# Side-chain swaps in a nanobody against dynein light chain roadblock

The target was dynein light chain roadblock, from Bilateria: MSDVEETLKRIQSQKNVAGVIVMDSSGRAIRSTLDDEATQQHCILLHQLCDKSKSVIRELDGSNDLTFLRLRTRKHEIMIAPDKDFLLAVIQNISAQF

The starting nanobody, numbered sequentially: EVQLVESGGGLVQPGGSLTLSCAASGFTLRSSTVAWYRQAPGKKRELVAYINKLGDAKYMDSVKGRFTISRDNAKNSVYLQMNSLRAEDTAVYYCAKRKGSAIGWDDDTLLYWGQGTLVTVSS

All structures and outcomes here were computed by a predictive model, not measured.

## Candidate 1

Lys53Tyr + Ile103Asn made the nanobody far less likely to bind, by the model. In CDR2, Lys53 had formed a salt bridge with target Asp36 and hydrogen-bonded to the backbone of target Leu34. In CDR3, Ile103 had rested against the target's Leu34, His42, His76 and Ile91. The variant could not be placed reliably, and losing either the charge or the hydrophobic packing could have been responsible.

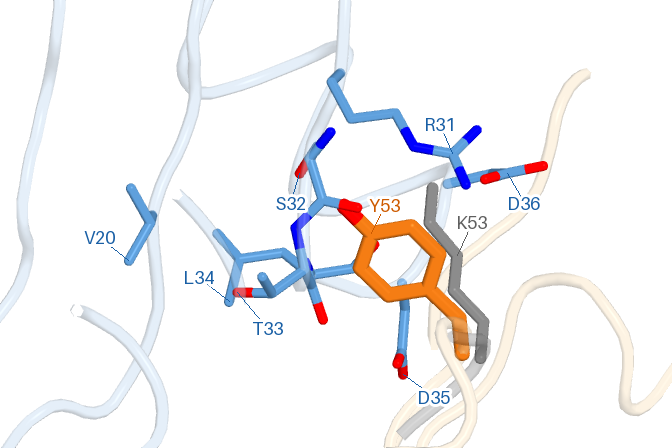
Lys53Tyr laid onto the earlier pose near target Leu34 and Asp36, with the old side chain gray, the new one orange and target residues blue. Throughout, dashed lines are the polar contacts of just the one model drawn; the discussion ignores those that don't recur across predictions.

## Candidate 2

With Lys58Leu + Gly104Leu, computed binding went down. Lys58 in CDR2 had hydrogen-bonded to the target backbone at Gln12, Gln14 and Val17, which a leucine side chain cannot do. Leu104 in CDR3 gained packing against target Lys75 and His76, but apparently too little to compensate.

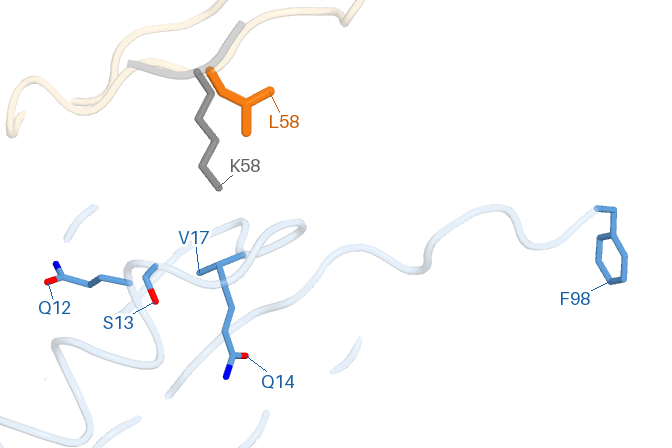
Lys58Leu beside target Gln12, Gln14 and Val17.

## Candidate 3

Thr33Arg + Ala102Leu ranked lower. Arg33 in CDR1 kept the backbone hydrogen bond to target Asp35, replaced threonine's side-chain bond with a salt bridge and leaned on target Leu34. Position 102 in CDR3 only grazed target Ala38, before and after. These contacts did not explain the decline.

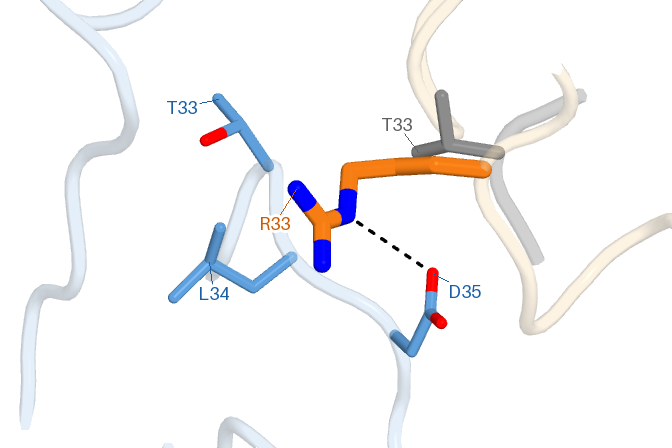
Thr33Arg beside target Leu34 and Asp35.

## Candidate 4

Leu54Val + Ile103His was predicted to be harmful. Val54 in CDR2 still touched target Thr33 but lost a backbone hydrogen bond to target Lys9. His103 hydrogen-bonded to target His42 and His76 while giving up contact with target Leu34, perhaps a poor exchange on a partly hydrophobic patch.

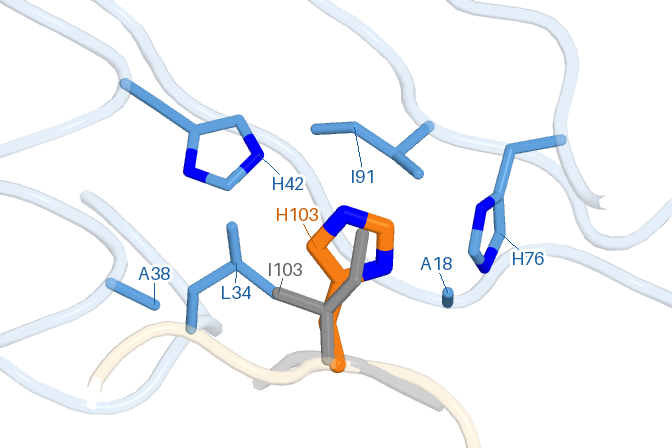
Ile103His among target Leu34, His42, His76 and Ile91.

## Candidate 5

Computed binding fell sharply with Ser31Tyr + Tyr59Ile. Ser31 in CDR1 had lain against target Asp36, their backbones hydrogen-bonded, while Tyr59 in CDR2 had only brushed target Phe98. No dependable pose emerged, so the contacts could not show which swap mattered.

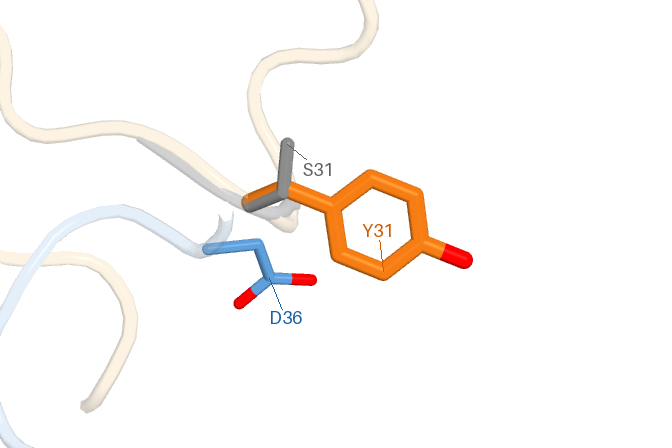
Ser31Tyr beside target Asp36.

## Candidate 6

Ser31Gly ranked higher and became the working design. Glycine kept the backbone hydrogen bond with target Asp36 while shedding serine's packing there, and the binder's Lys53 gained contact with target Ser32. Having no side chain may have let the two backbones meet more comfortably.

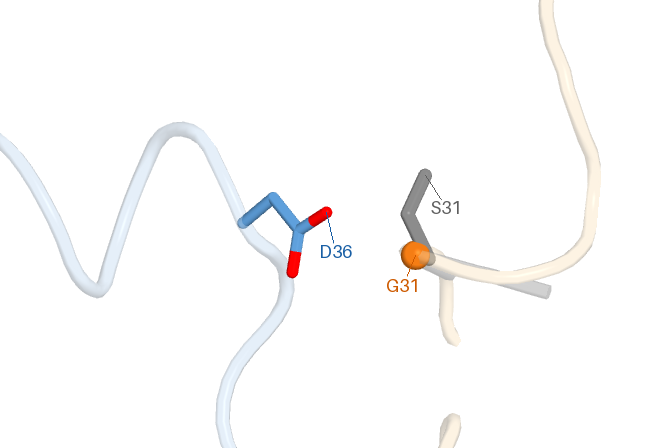
Ser31Gly beside target Asp36.

## Candidate 7

With Ser32Tyr + Gly104Phe, computed binding went up, and both swaps were carried forward. The binder's Ser32 had hardly reached target Asp35, whereas Tyr32 lay against the target's Asp35 and Glu37 and hydrogen-bonded to the latter. Gly104 had lacked a consistent partner, but Phe104 covered target Ala18, His76, Ile91 and Asn93. Both rings plausibly filled unused space, though this pairing could not separate their contributions.

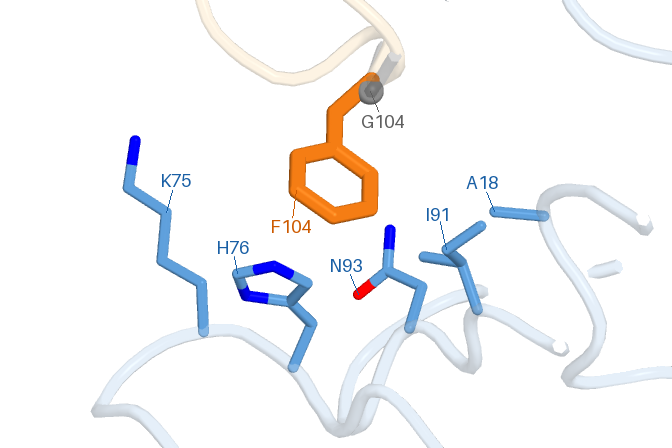
Gly104Phe among target Ala18, His76, Ile91 and Asn93.

## Candidate 8

Gly31Tyr + Asp56Gln was less likely to bind than the working design, by the model. Tyr31 kept the backbone bond to target Asp36 and added packing. In CDR2, where Asp56 had made only glancing contacts, Gln56 touched target Lys9 and Gln12 and hydrogen-bonded to the former's backbone. Bulk at position 31, or losing a negative charge near that lysine, may have outweighed these gains.

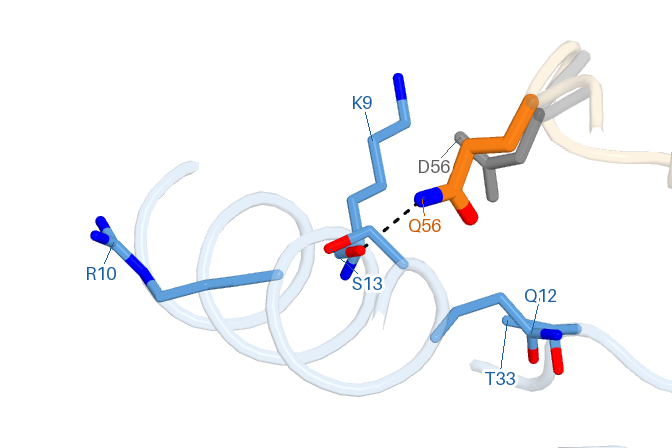
Asp56Gln beside target Lys9 and Gln12.

## Candidate 9

Gly31Tyr + Lys53Thr ranked far lower, and the model found no convincing complex. Tyr31 had been compatible with a pose in the previous candidate, so suspicion fell on Thr53, which is short, uncharged and unable to replace lysine's salt bridge to target Asp36.

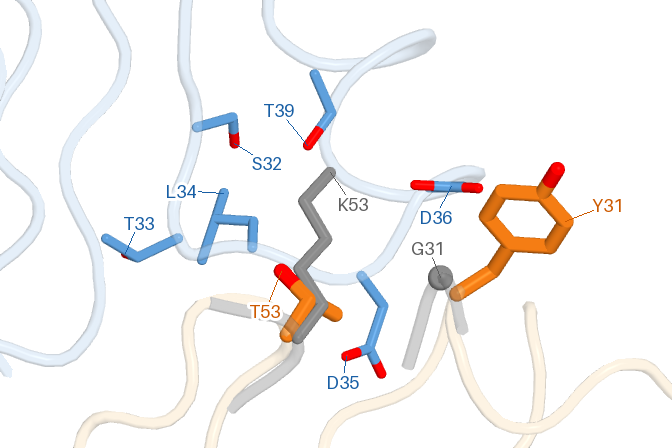
Gly31Tyr + Lys53Thr laid onto the earlier pose near target Leu34 and Asp36.

## Candidate 10

Gly31Val + Ser101Gln was predicted to be very harmful. Val31 touched target Asp36 but lost the backbone hydrogen bond to it, whereas Gln101 in CDR3 preserved serine's hydrogen bond to target Gln41. The likelier cause was therefore valine, whose branching close to the main chain may have disturbed the backbone pairing.

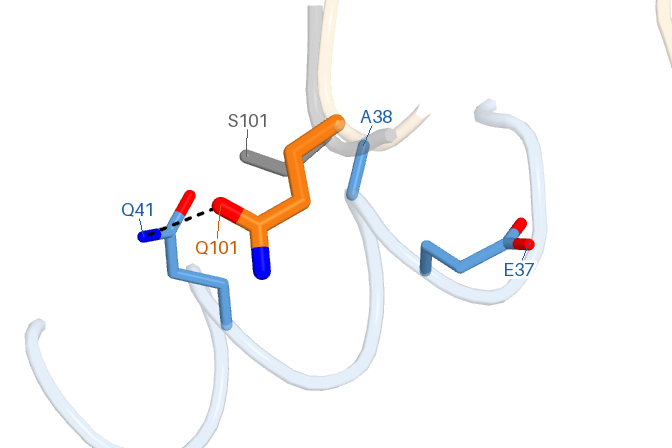
Ser101Gln beside target Glu37, Ala38 and Gln41.

## Candidate 11

Lys53Ser + Tyr59Glu sent computed binding steeply down and left the pose uncertain. Serine could supply neither lysine's reach toward target Leu34 nor its charge for target Asp36. The binder's Tyr59 had been marginal at the interface, though replacing it might also have unsettled CDR2.

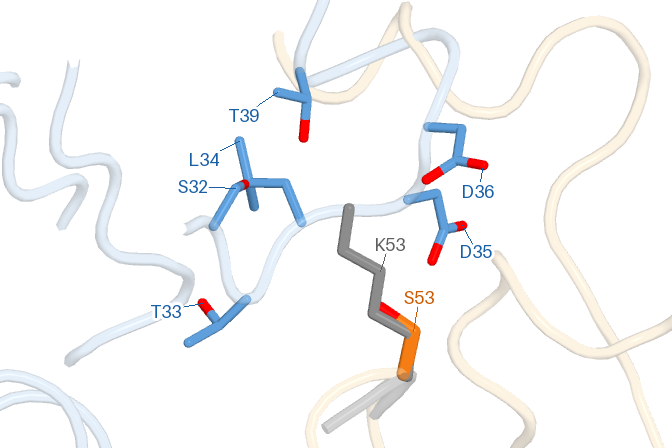
Lys53Ser laid onto the earlier pose near target Leu34 and Asp36.

## Candidate 12

Asp106Glu was predicted to be harmless but no real gain, and was not kept. Asp106 in CDR3 had skimmed target Lys75, and the longer glutamate reached target Asn93 with a hydrogen bond. Such a bond may earn little when water can satisfy the same groups.

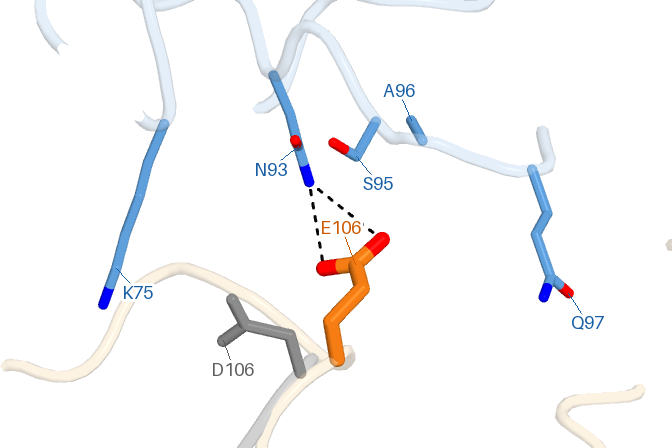
Asp106Glu near target Lys75 and Asn93.

## Candidate 13

Gly31Ser + Phe104Ser ranked lower. Ser31 kept the backbone bond to target Asp36 and added another hydrogen bond, while Ser104 traded the ring's broad packing for a hydrogen bond to target His76. Serine had already trailed glycine at position 31, and losing the ring probably added to the cost.

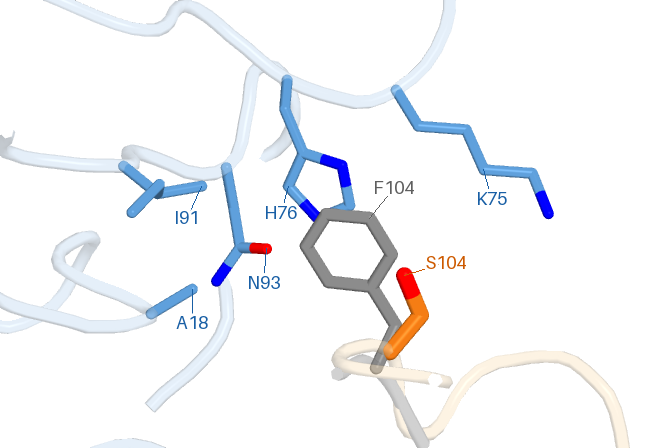
Phe104Ser among target Ala18, His76, Ile91 and Asn93.

## Candidate 14

The model judged Tyr50Val + Lys58Ser less likely to bind. Both CDR2 positions still touched target Phe98, but Ser58 lost the hydrogen bonds to the target backbone at Gln12, Gln14 and Val17. As with leucine earlier, this suggested that the target loop favored a long side chain ending in an ammonium group, although neither swap was tested alone.

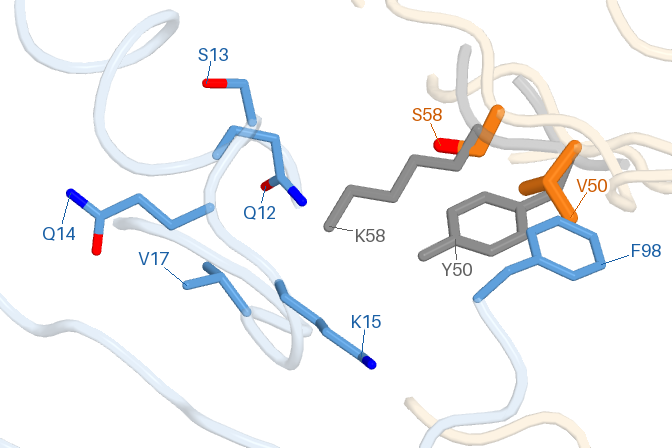
Tyr50Val + Lys58Ser near target Gln12, Gln14, Val17 and Phe98.

## Candidate 15

Computed binding dropped a long way with Leu54Tyr + Gly100Ser. Tyr54 kept leucine's contacts with target Arg31, Ser32 and Thr33 and added a hydrogen bond to the target backbone, while position 100 in CDR3 stayed peripheral. However, the binder's Lys53 lost its packing against target Ser32 and Leu34, despite gaining a hydrogen bond, and the binder's Thr33 lost its side-chain bond to target Asp35. The larger ring may have displaced its neighbors.

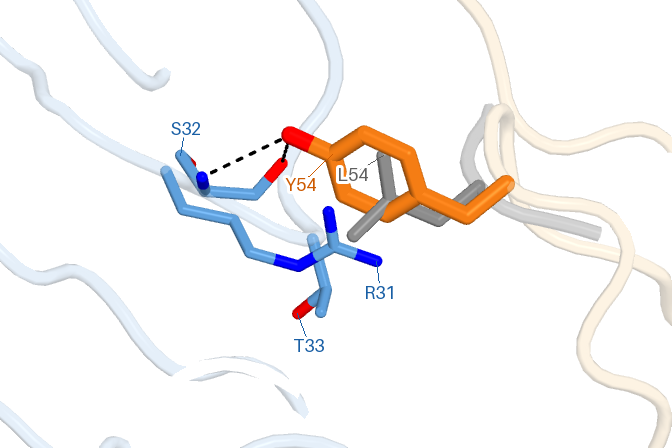
Leu54Tyr against target Arg31, Ser32 and Thr33.

## Candidate 16

Phe104Tyr was predicted to be harmful. Tyrosine hydrogen-bonded to target His76 and still touched target Ile91, but lost the target's Ala18 and Asn93. Since only a hydroxyl had been added, this patch appeared to prefer a wholly nonpolar ring.

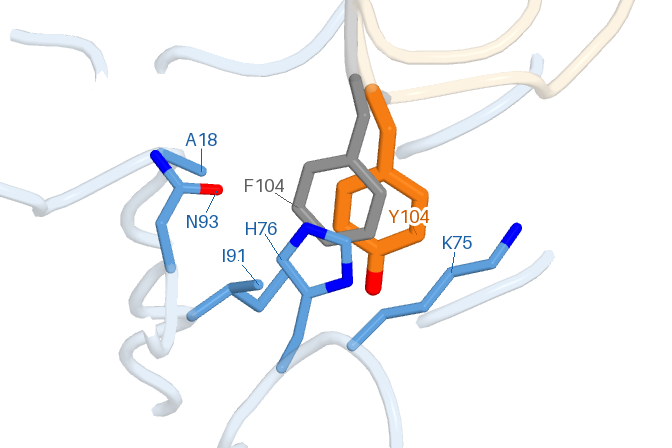
Phe104Tyr among target Ala18, His76, Ile91 and Asn93.

## Candidate 17

Lys53Glu alone ranked far lower, with no trustworthy pose. It put a negative charge where lysine had paired with target Asp36, presumably turning attraction into repulsion. This isolated the importance of position 53 and agreed with the tyrosine, threonine and serine variants.

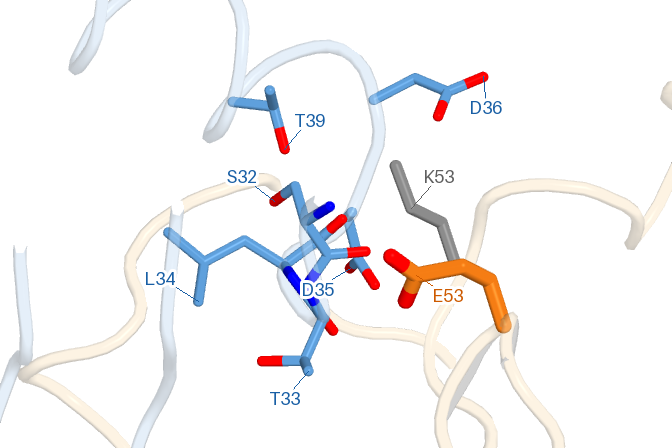
Lys53Glu laid onto the earlier pose near target Leu34, Asp35 and Asp36.

## Candidate 18

Thr33Ala + Ala102Asn was predicted to be helpful and joined the working design. Ala33 kept the backbone bond to target Asp35 but lost the hydroxyl's bond, and Asn102 stayed as peripheral as alanine had been. The binder's Ser101 and Phe104 also lost some packing, so the contacts offered no clear reason for the gain.

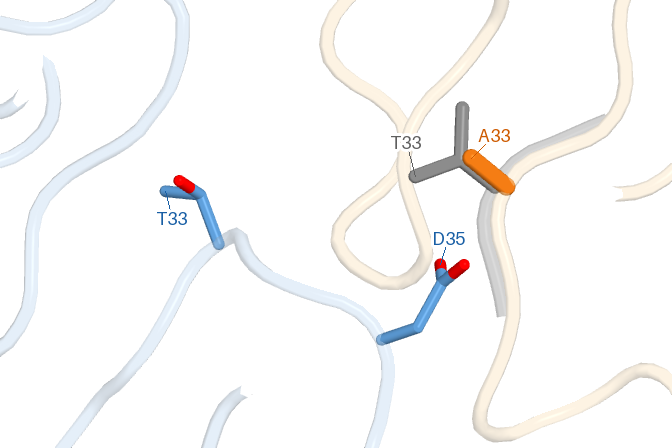
Thr33Ala beside target Thr33 and Asp35.

## The final design and what the target favored

The best design carried Ser31Gly + Ser32Tyr + Thr33Ala + Ala102Asn + Gly104Phe and was far more likely to bind than the start, by the model.

Its sequence was: EVQLVESGGGLVQPGGSLTLSCAASGFTLRGYAVAWYRQAPGKKRELVAYINKLGDAKYMDSVKGRFTISRDNAKNSVYLQMNSLRAEDTAVYYCAKRKGSNIFWDDDTLLYWGQGTLVTVSS

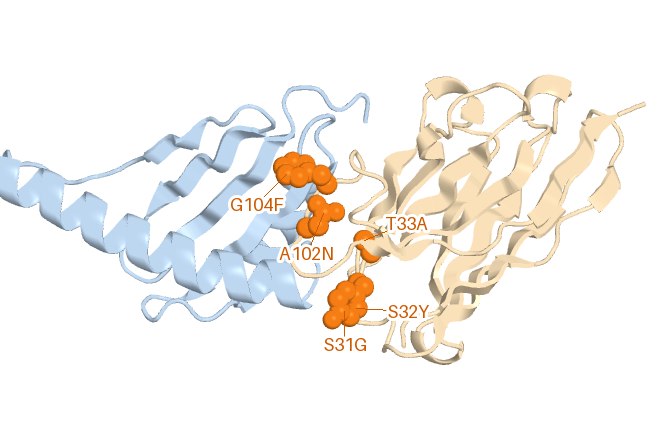
The final complex, with the target pale blue, the binder pale orange and side chains that differ from the start as orange spheres.

The predictions favored a binder that complemented the target's acidic stretch from Asp35 to Glu37. The clearest requirement was lysine at binder position 53, paired with target Asp36, while the binder's Arg98, never varied, bridged to target Asp35. CDR1 did best with small residues, Gly31 and Ala33, bonding through their backbones on either side of Tyr32, which reached target Glu37.

Elsewhere, the model preferred the binder's Lys58 for the target backbone around Gln14, and nonpolar side chains for packing: Leu54 against target residues 31 to 33, Ile103 against target Leu34 and His42, and Phe104 against target Lys75, His76 and Asn93. The binder's Leu47, Tyr50 and Met60 gathered around target Phe98. Several of these preferences rested on paired swaps and were correspondingly less certain.

The predictions argued against replacing either lysine, adding bulk at binder positions 31, 33 or 54, or making positions 103 and 104 polar. An added hydrogen bond or salt bridge was not in itself a sign of better computed binding.